The target, a glyoxalase-like domain-containing protein from Gordonia amarae, poses a problem of mixed chemistry. Its site, made largely of loops, sets nonpolar side chains among acidic and basic ones, so a binder must cover greasy surface without stranding charges.

Target sequence: MLELTDPEQKIQADDVRRTAEFWSAALGLSVSEAGDGAAALFDERHTVRMTVYPEQVGRQTLSKDTPIELRAYDTQDVVAAVERLTALGAGPLVGDSYPAHPGHASLTDPAGNVVSIRSALPAKPQ

The starting design is a helical minibinder of 78 residues: SPEEIRRLVERNAENASREELREGFDSLIRMYYRRGLLTEEIARAMMRAFRPYLSGAERRRRRRLLRRLLREARRRAQ

All structures and binding changes described here are computational predictions, not experimental observations. Each mutant is made from, and compared with, the best design so far.

## Mutant 1

Arg11 to Lys, Asn15 to Asp and Glu20 to Val alter the binder's first two helices. Arg11 forms salt bridges with target Asp74 and Asp77, while Asn15 and Glu20 engage target Lys124.

Predicted affinity is lower, and the starting design stays. No reliable pose emerges, so the loss of Glu20's salt bridge is only a possible cause.

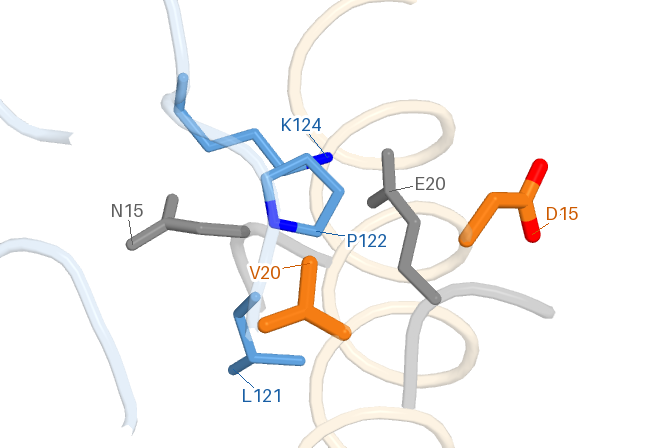
Glu20 to Val and Asn15 to Asp are overlaid on the earlier pose, with old side chains gray, new ones orange, and target Leu121, Pro122 and Lys124 blue. Only one of the repeated predictions is pictured each time, with dashes for its possible hydrogen bonds; the description keeps to bonds found in a majority of the models.

## Mutant 2

Ala16 to Tyr changes a loop residue that grazes target Lys124, and Leu28 to Met changes a helix 2 residue resting on target Tyr73.

The modelled interaction gets much stronger, and both replacements are kept. Tyr16 lies against target Leu121, Pro122 and Lys124 and hydrogen-bonds to the Pro122 backbone, while Met28 retains leucine's partner. The ring probably helps by covering surface that alanine cannot reach, though neither replacement is tested alone.

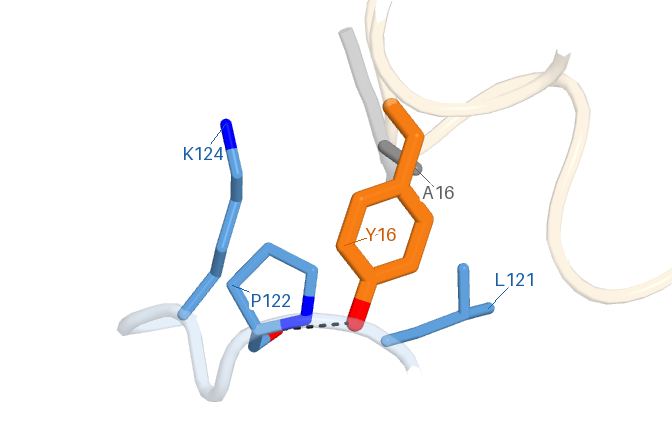
Ala16 to Tyr is shown beside target Leu121, Pro122 and Lys124.

## Mutant 3

This mutant combines Asn15 to Asp, Ser27 to Glu and Arg35 to Gln. Asn15 and Ser27 only brush target Lys124 and Ala120, respectively. Arg35, in helix 2, touches target Glu3 and hydrogen-bonds to the target's backbone at Leu2 and Leu27.

The combination is predicted to boost binding and carries forward. Glu27 settles against target Ala120, Gln35 meets target Met1 and Glu3, and Asp15 stays peripheral. The added packing may outweigh the lost hydrogen bonds.

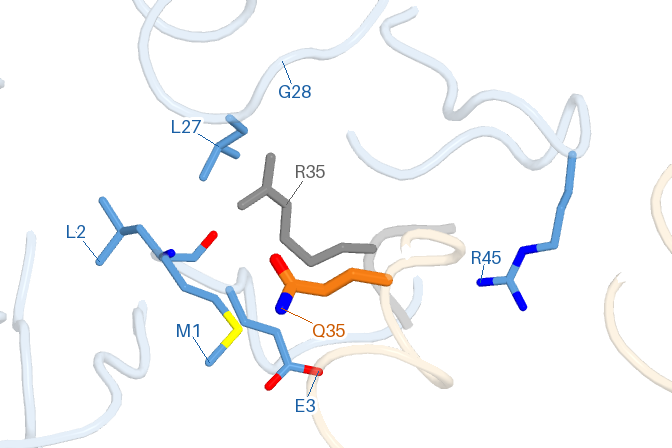
Arg35 to Gln appears with target Met1, Leu2, Glu3 and Leu27.

## Mutant 4

Leu8 to Val shortens a helix 1 side chain touching target Tyr73. Ala73 to Glu changes a binder position in helix 4 with no lasting contact.

The mutant scores above the best design so far and takes its place. Val8 still reaches the tyrosine, and binder Glu73 forms a salt bridge with target Arg45. That charge pair plausibly helps, although valine may also contribute.

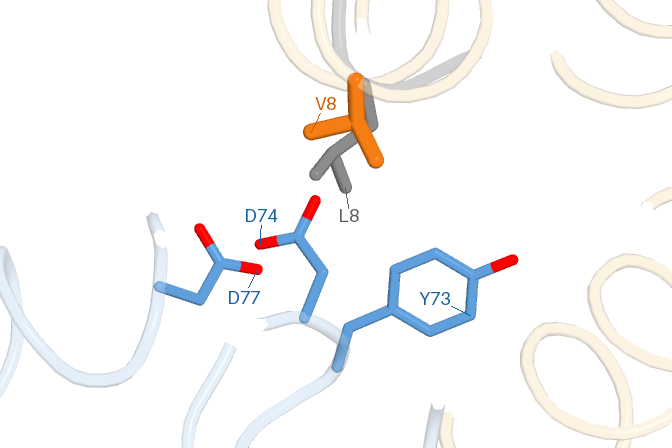
Leu8 to Val is shown near target Tyr73, Asp74 and Asp77.

## Mutant 5

Asn12 to His comes with Arg76 to Leu. Asn12, in helix 1, hydrogen-bonds to target Asp74, and Arg76, in helix 4, lies against the similarly charged target Arg45.

The pair is predicted to be harmful and is dropped. His12 keeps the hydrogen bond and Leu76 keeps the packing, but binder Arg11 loses its salt bridge to target Asp77. The bulkier histidine may disturb its neighbour.

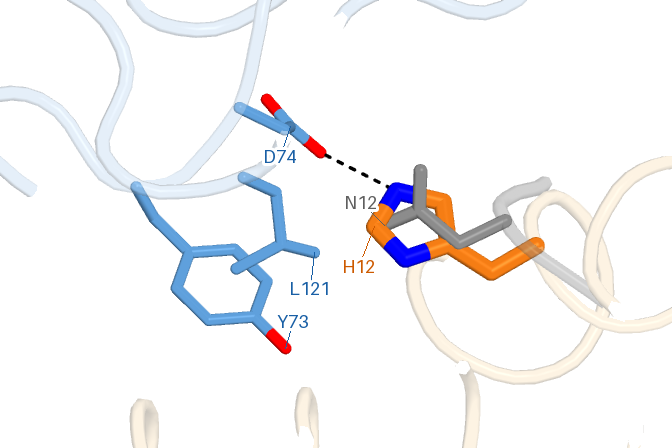
Asn12 to His appears with target Tyr73, Asp74 and Leu121.

## Mutant 6

Met28 to Lys and Met31 to His make helix 2 more polar. Both methionines touch target Tyr73, and Met31 also reaches target Met1, Arg71 and Ala72.

Predicted affinity is far lower, so the methionines stay. Lys28 still meets the tyrosine, but His31 gives up target Arg71, Ala72 and Tyr73 while hydrogen-bonding to target Glu3. This patch seems to prefer flexible, nonpolar cover.

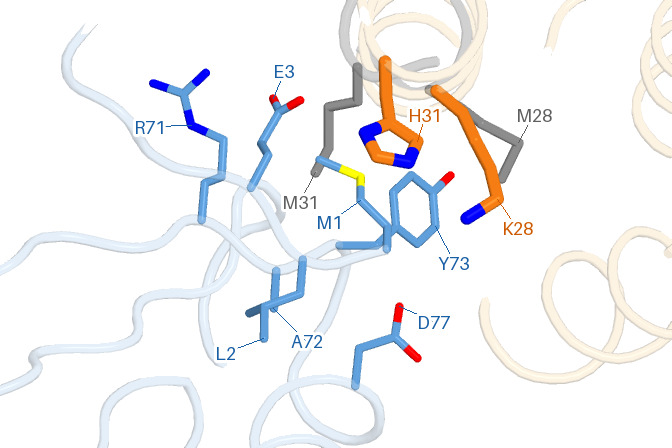
Met31 to His and Met28 to Lys are shown with target Met1, Glu3, Arg71, Ala72 and Tyr73.

## Mutant 7

Val8 to Tyr and Gly24 to Phe introduce rings around target Tyr73, which Val8 touches and Gly24, in helix 2, holds through a backbone hydrogen bond.

The mutant scores far below the best design so far and is set aside. Crowding is a reasonable guess, but there is no dependable pose to check it against.

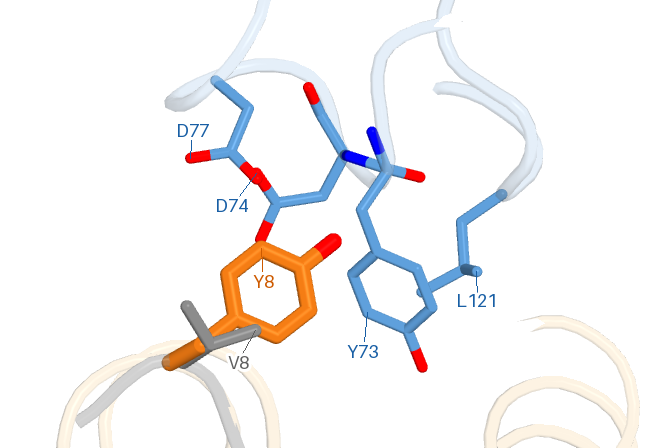
Val8 to Tyr is overlaid on the earlier pose near target Tyr73, Asp74 and Asp77.

## Mutant 8

Tyr16 to Val accompanies Gln35 to Arg. Tyr16 spans target Leu121, Pro122 and Lys124, and Gln35 touches target Glu3.

The modelled interaction gets much weaker, and neither replacement is kept. Val16 reaches only target Pro122, without a hydrogen bond. Arg35 bonds to the target's backbone at Leu27 and Gly28, but the binder shifts and its Arg34 loses a salt bridge to target Glu3. Both the reduced loop contact and the shift may matter.

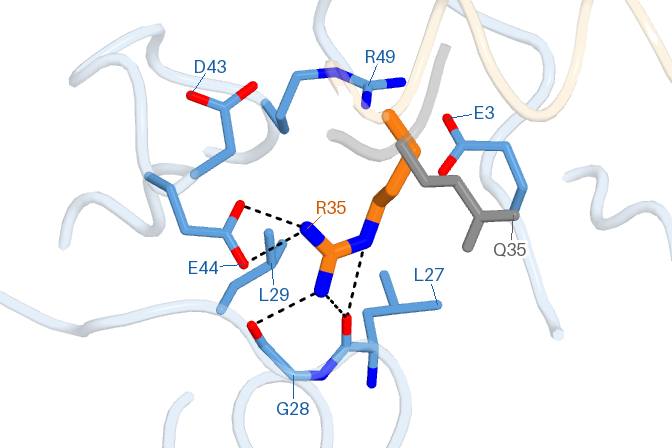
Gln35 to Arg appears with target Glu3, Leu27 and Gly28.

## Mutant 9

Asn12 to Lys and Arg76 to Gln replace the binder's partners for target Asp74 and Arg45, respectively.

Together they are predicted to diminish binding sharply and are discarded. Gln76 hydrogen-bonds to target Arg45, and Lys12 pairs with target Asp74 and Asp77. However, binder Arg11 loses its bridge to that Asp74, and Val8 leaves target Tyr73. New salt bridges may gain little when they displace existing contacts.

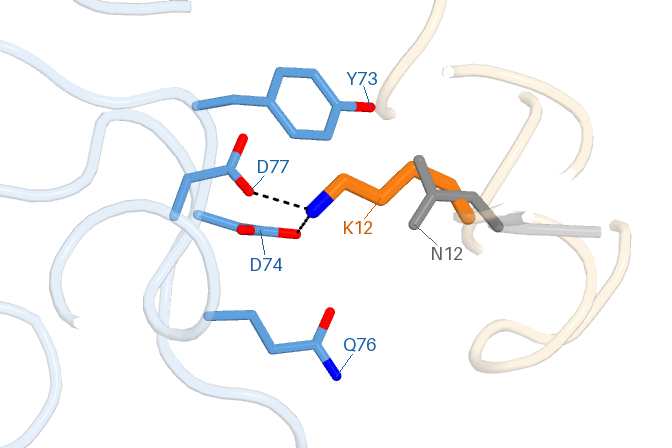
Asn12 to Lys is shown near target Tyr73, Asp74 and Asp77, with the old binder overlaid on the new pose.

## Mutant 10

Glu27 to Arg reverses a charge beside target Ala120. Phe50 to Val shrinks a helix 3 residue that skims target Tyr73.

Predicted affinity is much lower, and the pair is dropped. Arg27 adds a hydrogen bond to the backbone of target Ala120, and Val50 has no stable contact. These contacts do not explain the loss, though removing phenylalanine might loosen the binder's core.

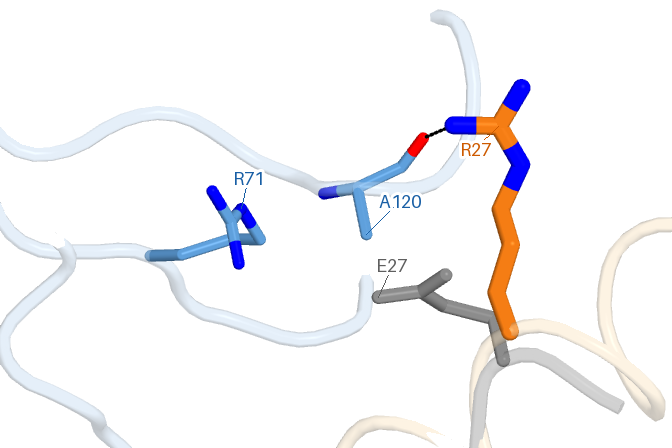
Glu27 to Arg appears beside target Arg71 and Ala120.

## Mutant 11

Met31 to Phe is paired with Arg76 to Tyr. Met31 lies across target Met1, Arg71, Ala72 and Tyr73, and Arg76 touches target Arg45.

This mutant scores below the best design so far and is not kept. Phe31 retains methionine's partners and adds target Leu2 and Glu3, while Tyr76 loses contact. The rigid ring may fit less well despite touching more, or the lost helix 4 packing may be responsible.

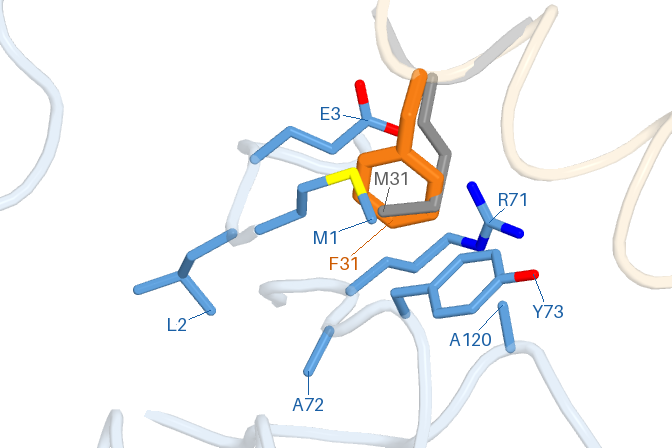
Met31 to Phe is shown among target Met1, Leu2, Glu3, Arg71, Ala72 and Tyr73.

## Mutant 12

The replacements are Met28 to Leu, Tyr33 to Phe and Met46 to Phe. In helix 2, Met28 touches target Tyr73 and Tyr33 makes a backbone hydrogen bond with target Arg45. Met46, in helix 3, has no regular target partner.

The set is predicted to be very harmful and is rejected. Leu28 keeps its contact, neither phenylalanine holds the target, and binder Gly24 loses its bond to target Tyr73. Repacking within the binder may misalign its backbone hydrogen bonds.

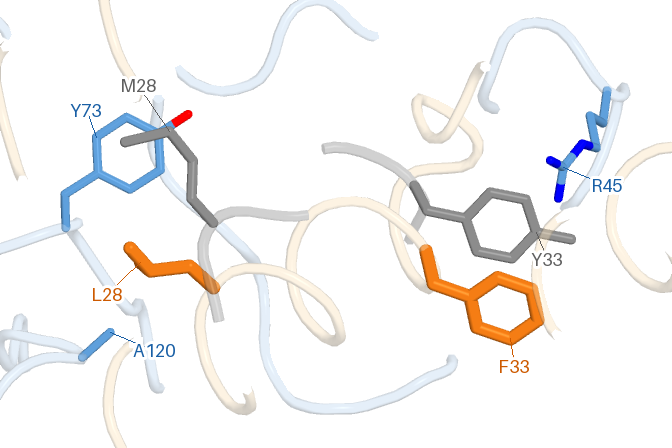
Met28 to Leu and Tyr33 to Phe appear with target Arg45, Tyr73 and Ala120.

## Mutant 13

Glu4 to Tyr changes a helix 1 residue that hardly reaches target Met1. Arg76 to Leu removes a positive charge beside target Arg45.

The modelled interaction gets stronger, and both replacements carry forward. Tyr4 packs against target Met1 and Asp77, hydrogen-bonding to the former's backbone and the latter's side chain. Leu76 touches target Arg45 without charge repulsion. Since Leu76 also appears in the lower-scoring mutant 5, Tyr4 may be the main contributor, but this is not isolated.

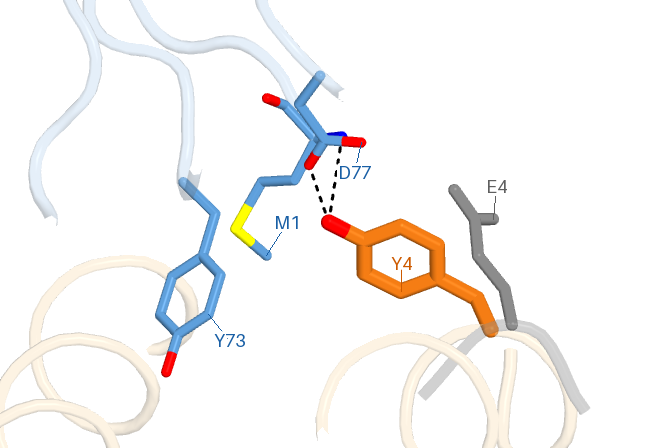
Glu4 to Tyr is shown with target Met1, Tyr73 and Asp77.

## Mutant 14

Tyr16 to Gly joins Gln35 to Leu. Tyr16 contacts target Leu121, Pro122 and Lys124, while Gln35 rests on target Glu3.

Predicted affinity is lower, so neither is adopted. Leu35 touches target Met1 and Glu3, but Gly16 merely grazes target Lys124. Losing the ring's packing and hydrogen bond is the likely cost.

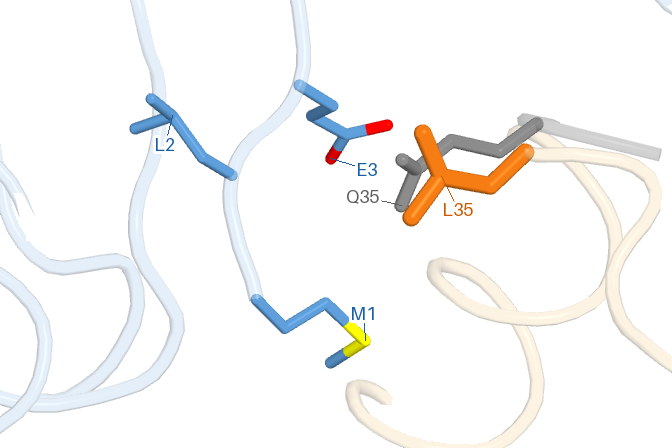
Gln35 to Leu appears beside target Met1, Leu2 and Glu3.

## Mutant 15

Glu27 to Phe replaces a residue touching target Ala120 near the like-charged target Glu3. Gly36 to Tyr enlarges a loop position just within reach of target Glu44 and Arg45.

The pair is predicted to diminish binding greatly and is dropped. Both rings find packing partners, yet binder Tyr4 loses target Met1 and Gly24 loses its bond to target Tyr73. The added bulk may push established contacts apart.

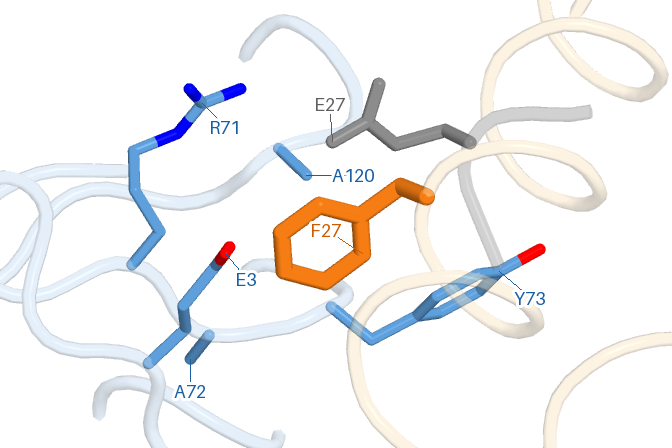
Glu27 to Phe is shown among target Glu3, Arg71, Ala72, Tyr73 and Ala120.

## Mutant 16

Asp15 to Trp and Tyr16 to Asp alter adjacent binder residues. Asp15 brushes target Lys124, while Tyr16 lies along the target loop from Leu121 to Lys124.

The mutant scores far below the best design so far and is discarded. Its pose is too uncertain to interpret, but the result agrees with the other mutants that remove Tyr16.

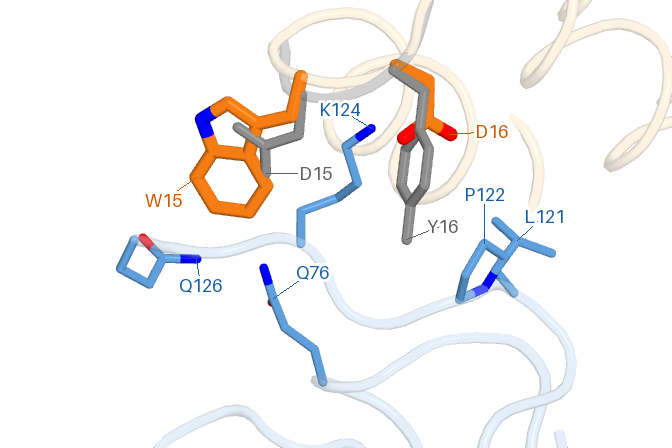
Tyr16 to Asp and Asp15 to Trp are overlaid on the earlier pose near target Leu121, Pro122 and Lys124.

## What the predictions favor

The overall best is mutant 13, which includes the replacements from mutants 2, 3 and 4. It has a confidently modelled interface and far higher predicted affinity than the start.

Final sequence: SPEYIRRVVERNAEDYSREELREGFDEMIRMYYRQGLLTEEIARAMMRAFRPYLSGAERRRRRRLLRRLLREERRLAQ

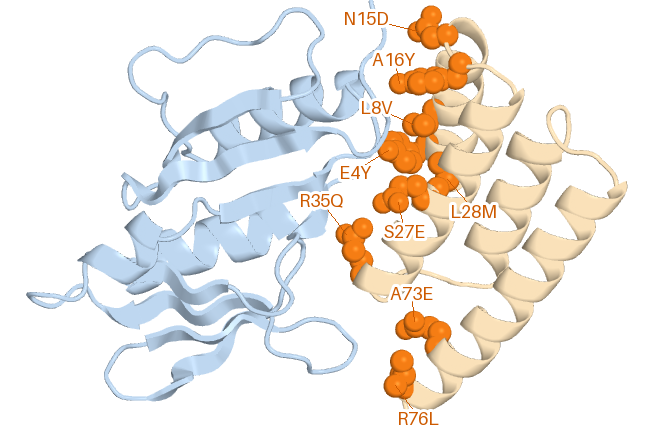
The final complex shows the target in pale blue and the binder in pale orange, with side chains that differ from the start as orange spheres.

The predictions favor a nonpolar centre around target Tyr73: compact Val8, flexible Met28 and Met31, and Gly24 with its backbone hydrogen bond. Around it, they favor tyrosines at binder positions 4 and 16, each combining packing with hydrogen bonding, and small, polar Asn12 facing target Asp74.

Binder charges are best matched locally: Arg11 with target Asp74 and Asp77, Glu20 with target Lys124, Arg34 with target Glu3, and Glu73 with target Arg45, which neutral Leu76 also touches.

Because the replacements come in groups, advice on single positions remains an inference. The predictions argue against removing Tyr16, making positions 28 and 31 polar, enlarging position 12, or adding rings that displace existing hydrogen bonds.